Scientist: The target is the co-chaperone protein HscB homolog from Psittacicella.

Target sequence: MNAVVEKVLMFNPFAILGLDEDFVLDSAKLENNYLELMKQYHPDKIAAQGDDSKQKLEITLKSQQINDAYNIVKDDIKRAQALIDLKKQQAHFDETIAKKDNEFIFTQLEMREAVANLAQIYDESKMAAIKQKALDDKQQNLQALTQALAEQNLELAQKLVYRLQFLSKLQTDIATVEEDQLFA

Starting minibinder: SKLYMIRRKIEIPEKIFPEKFRPDLKKIIDKVQEFLDEGLDDSEEAGNEVLDDFSDLFEKVMND

Here is the predicted structure of the unmutated complex.
Amino acid sequence: MNAVVEKVLMFNPFAILGLDEDFVLDSAKLENNYLELMKQYHPDKIAAQGDDSKQKLEITLKSQQINDAYNIVKDDIKRAQALIDLKKQQAHFDETIAKKDNEFIFTQLEMREAVANLAQIYDESKMAAIKQKALDDKQQNLQALTQALAEQNLELAQKLVYRLQFLSKLQTDIATVEEDQLFA
Amino acid sequence: SKLYMIRRKIEIPEKIFPEKFRPDLKKIIDKVQEFLDEGLDDSEEAGNEVLDDFSDLFEKVMND
């Protein structure tokens, strides 16, 4: 019971990696802490356990836990969502309000229509303008998300995480269209 | 109307949508046409439902 309860209570990717629960990431600390943990729990340690099945399982589970935590904290979207999820255990939160964002979705459709048109008839000036607007929108969203998390405004933070998913995908899609024109 | 504008933006081929999800996108386009056939051209509720459906589909694309 205690080991299972401790694993459930300790599923906090920041705690697993020895990091503060902050959205602003110290990348060097993340990489150094991850490396140190993997030296202790790397799968190569399994062979060193001989026939101790319990110890082999513990190393395997711990190694998986460390990798899962790393993948969550490394990614801006997953890191923000993890912070929201940790805070929700302590406060009331209406998720339906966070997902209602139809005016933002409409603006995303407008941007995607413009990108699709550039895929058909490329215009360097329009591409530069769309790239800059997508960057500015994402940066404004990240600044607002940082502030919302610092103020523990979890409903706004959740809305800004949903927006960030669209904004990040749009950047990727713009890059794909631009790259395709270079090799046409 | 808003609903016509939404349909046009969705119907433009999206090379950024995987073929795996094109049937789901077509379902949304068909729903828009059903709303238009019902005379809901200017309905905010119909337009918002389509935008919600698109948002849900796009979330599936991003999580795939």

Colleague: All the structures and binding effects here are predictions, not measurements.

Scientist: In binder helix 3, Ser55 rests against target Ile105. What does Ser55Ala do to binding?

Colleague: It greatly enhances predicted binding, and this design becomes the template for further swaps. Ala55 still meets Ile105, while binder Ile16 reaches target Ala116 and binder Glu59 gains packing and a hydrogen bond with target Tyr162. A methyl probably suits the nonpolar isoleucine better than a hydroxyl does.

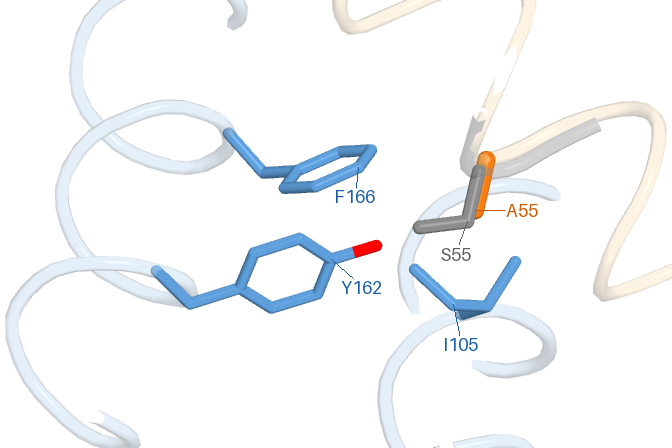
Ser55Ala near target Ile105, Tyr162 and Phe166, with the old side chain gray, the new one orange and target residues blue. These views use one predicted model apiece and draw its polar contacts as dashes; the discussion ignores those that don't recur across predictions.

Scientist: Lys15, in binder helix 1, grazes target Gln120. True or false: Lys15Gln binds less tightly than the template.

Colleague: True, as modelled. Gln15 hydrogen-bonds to the backbone of target Ala116, and binder Asp52 and Glu59 form salt bridges with target Lys100 and Lys99, respectively. However, Glu59 leaves target Tyr162, which may outweigh those gains.

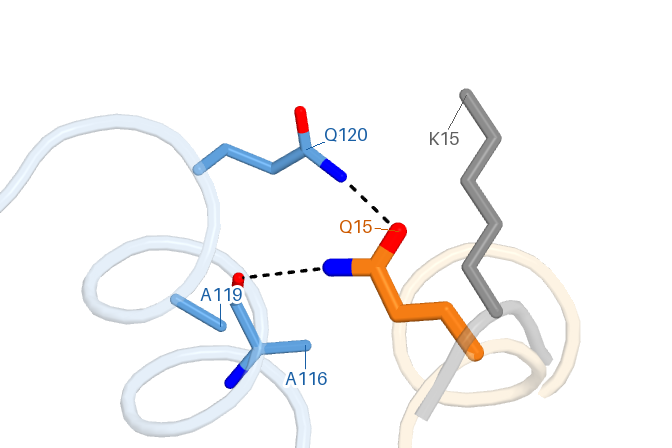
Lys15Gln near target Ala116, Ala119 and Gln120.

Scientist: Ile6, in binder helix 1, leans on target Phe106. Is Ile6Val tighter, looser or the same?

Colleague: Looser, by prediction. Valine still touches the ring, but binder Glu59 loses its hydrogen bond to target Tyr162. The shorter side chain may fit less snugly.

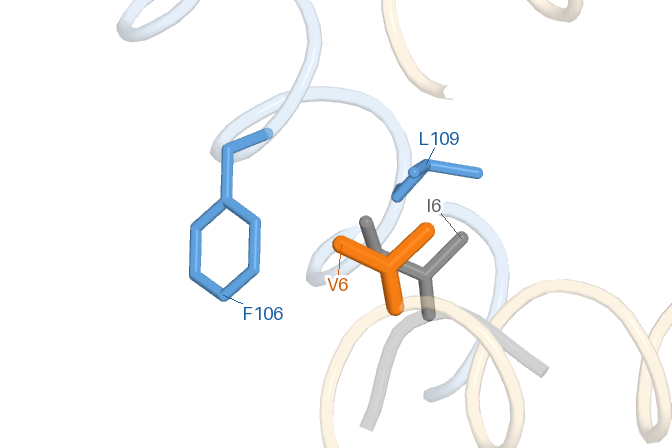
Ile6Val beside target Phe106 and Leu109.

Scientist: Lys9, in the same helix, lies across target Phe106, Leu109, Glu110 and Glu113, forming a salt bridge with the last. What does Lys9Met do?

Colleague: It impairs predicted binding. Methionine touches the same residues, and binder Lys2 picks up Phe106, but the salt bridge disappears. That suggests the charge matters beyond the packing.

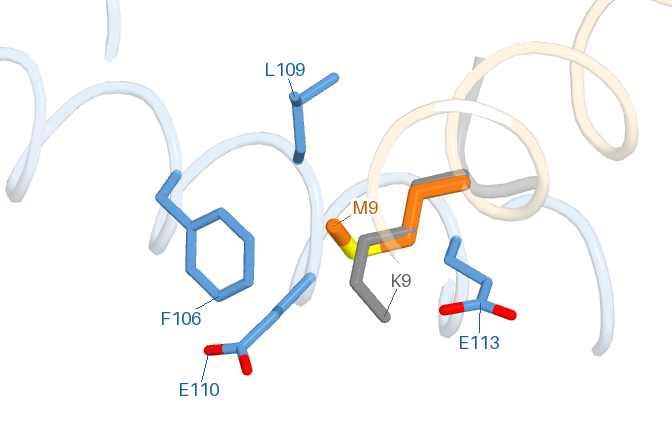
Lys9Met among target Phe106, Leu109, Glu110 and Glu113.

Scientist: In binder helix 3, Asn48 touches target Asn102, and Leu51 touches target Asn102, Ile105 and Phe106. True or false: Asn48Ala with Leu51Val weakens binding.

Colleague: True, predicted binding is far weaker, and the binder cannot be placed reliably. Trimming both side chains may leave this patch underfilled, though neither swap can be blamed alone.

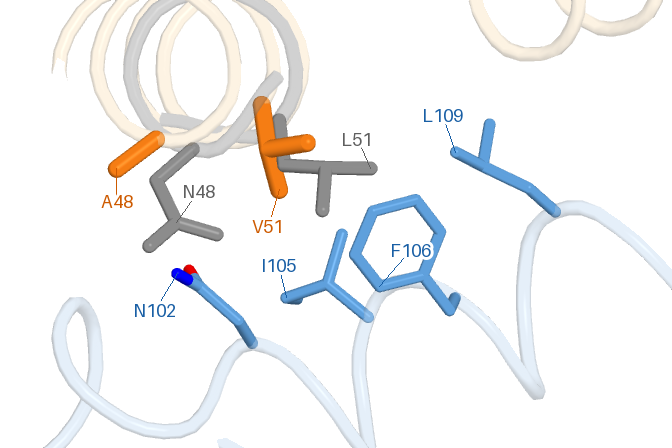
Leu51Val and Asn48Ala with target Asn102, Ile105, Phe106 and Leu109.

Scientist: Binder Lys9 bridges to target Glu113, and Phe54, in binder helix 3, meets target Leu109. Your verdict on Lys9Ala with Phe54Tyr?

Colleague: Much looser in the prediction. Ala9 retains only Leu109. Tyr54 keeps Leu109 and adds target Phe166, while binder Glu59 trades target Tyr162 for Lys99. Losing lysine's reach and charge is a plausible cause, but tyrosine may contribute.

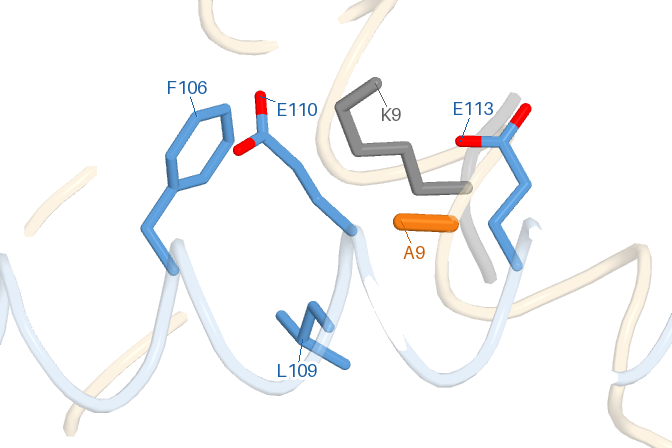
Lys9Ala with target Phe106, Leu109, Glu110 and Glu113.

Scientist: In binder helix 1, Lys15 skims target Gln120 and Ile16 touches target Ala116. Explain the effect of Lys15Trp with Ile16Met.

Colleague: The pair sharply impairs computed binding. Trp15 lies against target Ala116 and Ala119, Met16 touches target Ala116 and Asp173, and binder Asn48 hydrogen-bonds to target Asn102. These added contacts don't explain the decline.

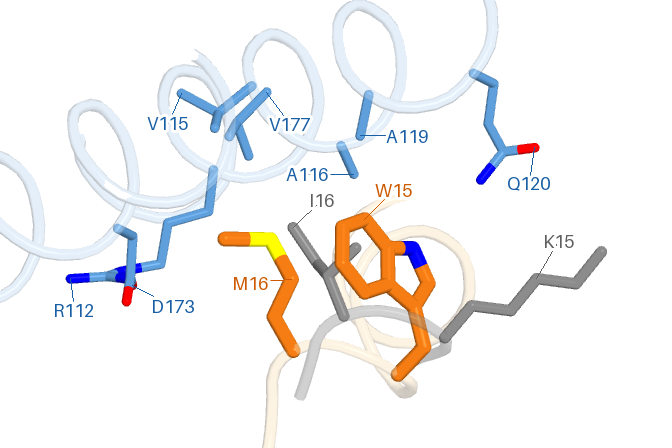
Ile16Met and Lys15Trp near target Ala116, Ala119, Gln120 and Asp173.

Scientist: Binder Lys9 pairs with target Glu113, and Asp52, in binder helix 3, hydrogen-bonds to target Asn102. True or false: Lys9Ala with Asp52Ser binds less tightly.

Colleague: True, by a wide predicted margin, and no trustworthy arrangement emerges. Lys9Ala is the likelier culprit, given the earlier losses at that position, but this design doesn't separate the swaps.

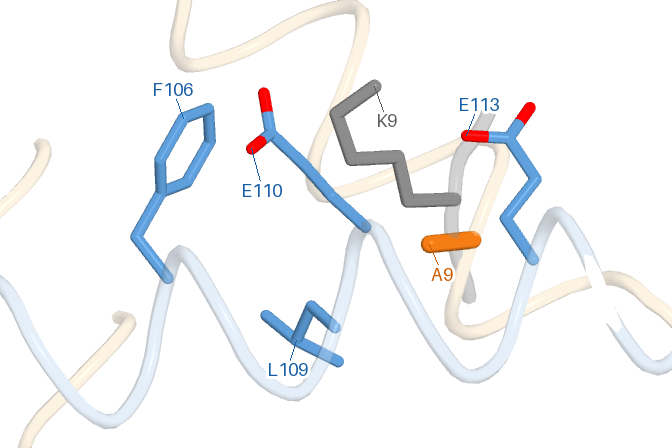
Lys9Ala alongside target Phe106, Leu109, Glu110 and Glu113.

Scientist: Binder Leu51 sits against target Asn102, Ile105 and Phe106, and binder Glu59 hydrogen-bonds to target Tyr162. Is Leu51Ala with Glu59Asp tighter, looser or the same?

Colleague: Far looser, as computed, with the binder's position uncertain. Alanine removes most of leucine's nonpolar surface, and aspartate may fall short of the tyrosine. Either could hurt.

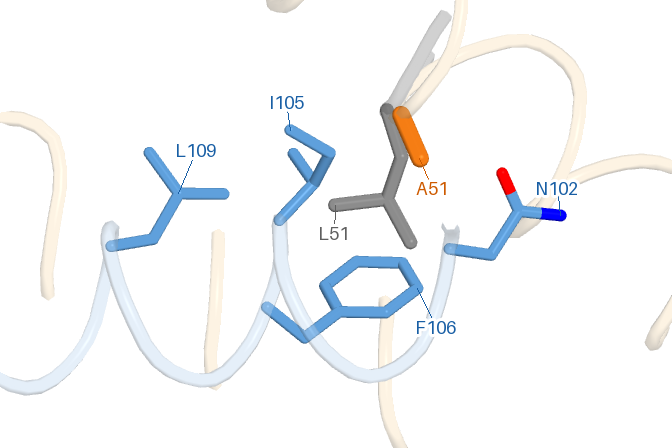
Leu51Ala with target Asn102, Ile105, Phe106 and Leu109.

Scientist: What does Leu51Tyr alone do at that same target patch of Asn102, Ile105 and Phe106?

Colleague: It severely impairs predicted binding, leaving no dependable complex to inspect. Tyrosine's rigid ring and polar tip may be too much for a space that accommodates leucine.

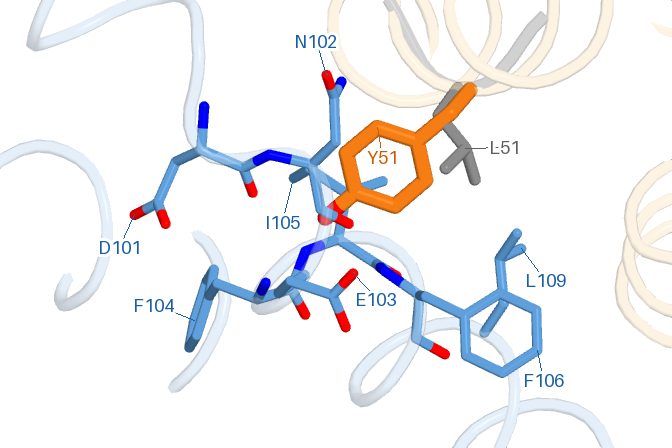
Leu51Tyr overlaid on the template's pose, near target Asn102, Ile105, Phe106 and Leu109.

Scientist: Binder Lys9 lies beside target Glu110 and Glu113. True or false: Lys9Asp binds less tightly than the template.

Colleague: True, it is expected to bind far less tightly, and its placement is unresolved. Aspartate probably brings repulsion from those glutamates while giving up lysine's long packing surface.

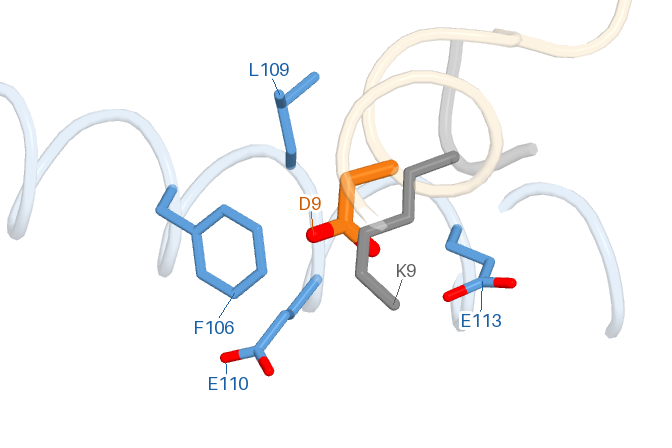
Lys9Asp overlaid on the template's pose, with target Phe106, Leu109, Glu110 and Glu113.

Scientist: Binder Asp52 and Glu59 hydrogen-bond to target Asn102 and Tyr162, respectively. Your verdict on Asp52Glu with Glu59Lys?

Colleague: Looser, by prediction. Glu52 keeps its bond, but Lys59 touches Tyr162 without one. Binder Ile16 also leaves target Ala116, and binder Met62 leaves target Phe166. The missing bond, or positive charge near target Lys99, may be responsible, though neither swap is isolated.

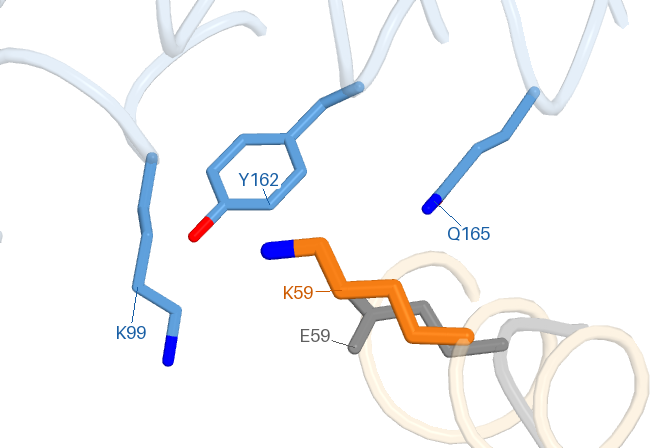
Glu59Lys near target Lys99, Tyr162 and Gln165.

Scientist: Arg8, in binder helix 1, forms a salt bridge with target Glu113, and binder Glu59 holds target Tyr162. What does Arg8Val with Glu59Asp do?

Colleague: It greatly impairs modelled binding, and no credible docking results. The pair may remove polar anchors from both helices at once.

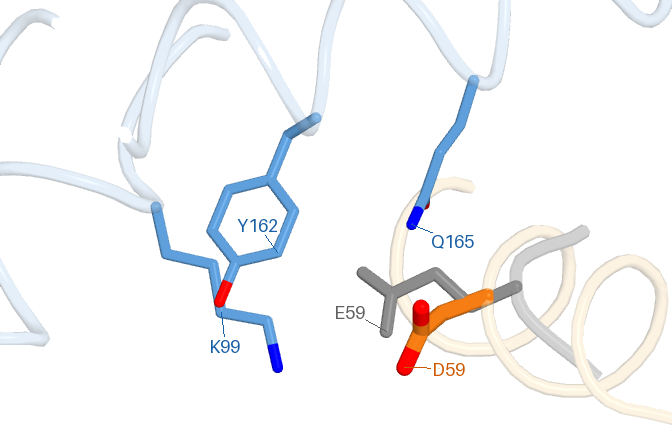
Glu59Asp with target Lys99, Tyr162 and Gln165.

Scientist: In binder helix 3, Phe58 contacts target Arg112, Phe166 and Lys169, and Met62 contacts target Gln165, Phe166 and Lys169. True or false: Phe58Met with Met62Ile binds less tightly.

Colleague: False, it is predicted to bind more tightly, and both swaps join Ser55Ala in the template. Met58 gives up only Lys169, and Ile62 keeps the old partners. Binder Pro13 and Glu59 now reach target Arg112 and Phe166, respectively, and binder Asp56 forms a salt bridge with target Lys100. Together, the swaps may let the helix settle better around Phe166.

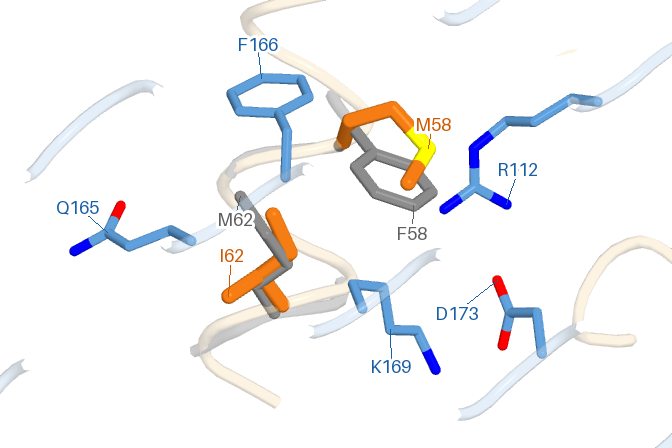
Phe58Met and Met62Ile near target Arg112, Gln165, Phe166 and Lys169.

Scientist: Met5, in binder helix 1, only brushes target Phe106. Is Met5Arg tighter, looser or the same?

Colleague: About the same in the prediction, so the template keeps methionine. Arg5 makes fuller contact with Phe106, but this position seems too peripheral for that to matter.

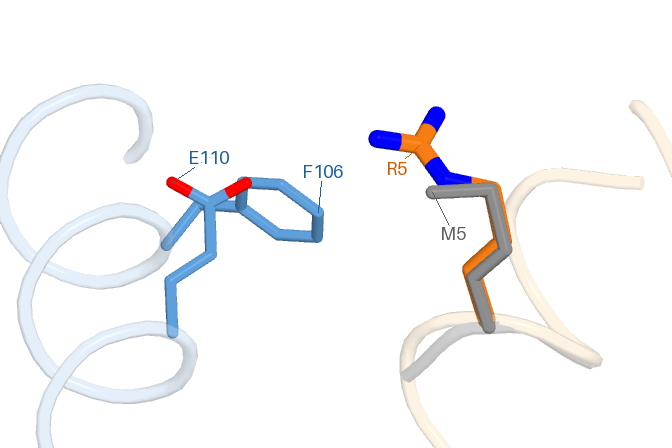
Met5Arg beside target Phe106 and Glu110.

Scientist: Binder Ala55 now touches target Lys100 and Ile105, and binder Ile62 touches target Gln165, Phe166 and Lys169. Explain what Ala55Met with Ile62Met does.

Colleague: It strongly impairs predicted binding. Met55 spreads across target Lys99, Ile105, Tyr162 and Phe166, while Met62 keeps the same partners. Salt bridges rearrange, and binder Ile12 and Pro13 lose target Glu113 and Arg112. Bulk at 55 may wedge the binder out of position, although the reversal at 62 could contribute.

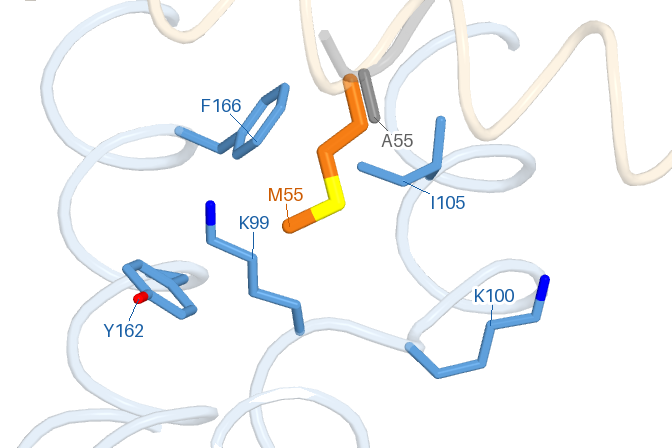
Ala55Met among target Lys99, Lys100, Ile105, Tyr162 and Phe166.

Scientist: Pro13, in binder helix 1, meets target Arg112 and Ala116, and binder Asp52 hydrogen-bonds to target Asn102. True or false: Pro13Val with Asp52Ser binds less tightly.

Colleague: False, computed binding is tighter, and this becomes the template. Val13 contacts target Arg112 and Glu113, and Ser52 rests against target Lys100. Binder Asn48 now hydrogen-bonds to Asn102, and binder Ile16 reaches target Val115. Replacing proline may relax the helix, but the gain belongs to the pair.

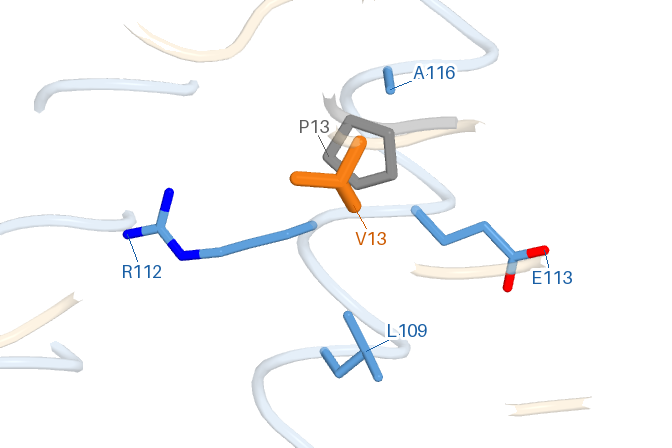
Pro13Val near target Leu109, Arg112, Glu113 and Ala116.

Scientist: Which design is best overall?

Colleague: That one, carrying Pro13Val, Asp52Ser, Ser55Ala, Phe58Met and Met62Ile. It is predicted to bind far better than the start, with a confidently modelled interface.

Final sequence: SKLYMIRRKIEIVEKIFPEKFRPDLKKIIDKVQEFLDEGLDDSEEAGNEVLSDFADLMEKVIND

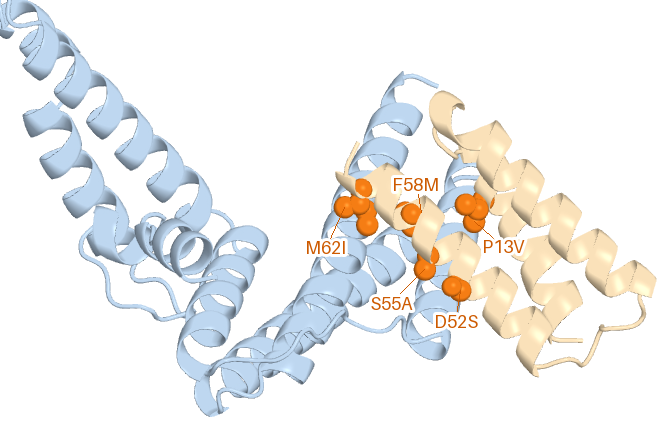
The whole final complex, with the target pale blue, the binder pale orange and side chains that differ from the start as orange spheres.

Scientist: What does this target want from a binder?

Colleague: The predictions favor nonpolar cover for target Ile105, Phe106 and Leu109, supplied by binder Ile6, Ile10, Leu51, Phe54 and a small Ala55. They favor a long, positive side chain at binder position 9, facing target Glu113, and glutamate at 59 to hydrogen-bond with target Tyr162. Binder Met58 and Ile62, around target Phe166, are favored as a pair, as are binder Val13 and Ser52.

On the binder, the predictions argue against removing or reversing the charge at 9, shortening 6, or putting tyrosine at 51 or glutamine at 15. Paired swaps also caution against shrinking 51 or enlarging 55. Matching size and charge appears to matter more than adding contacts.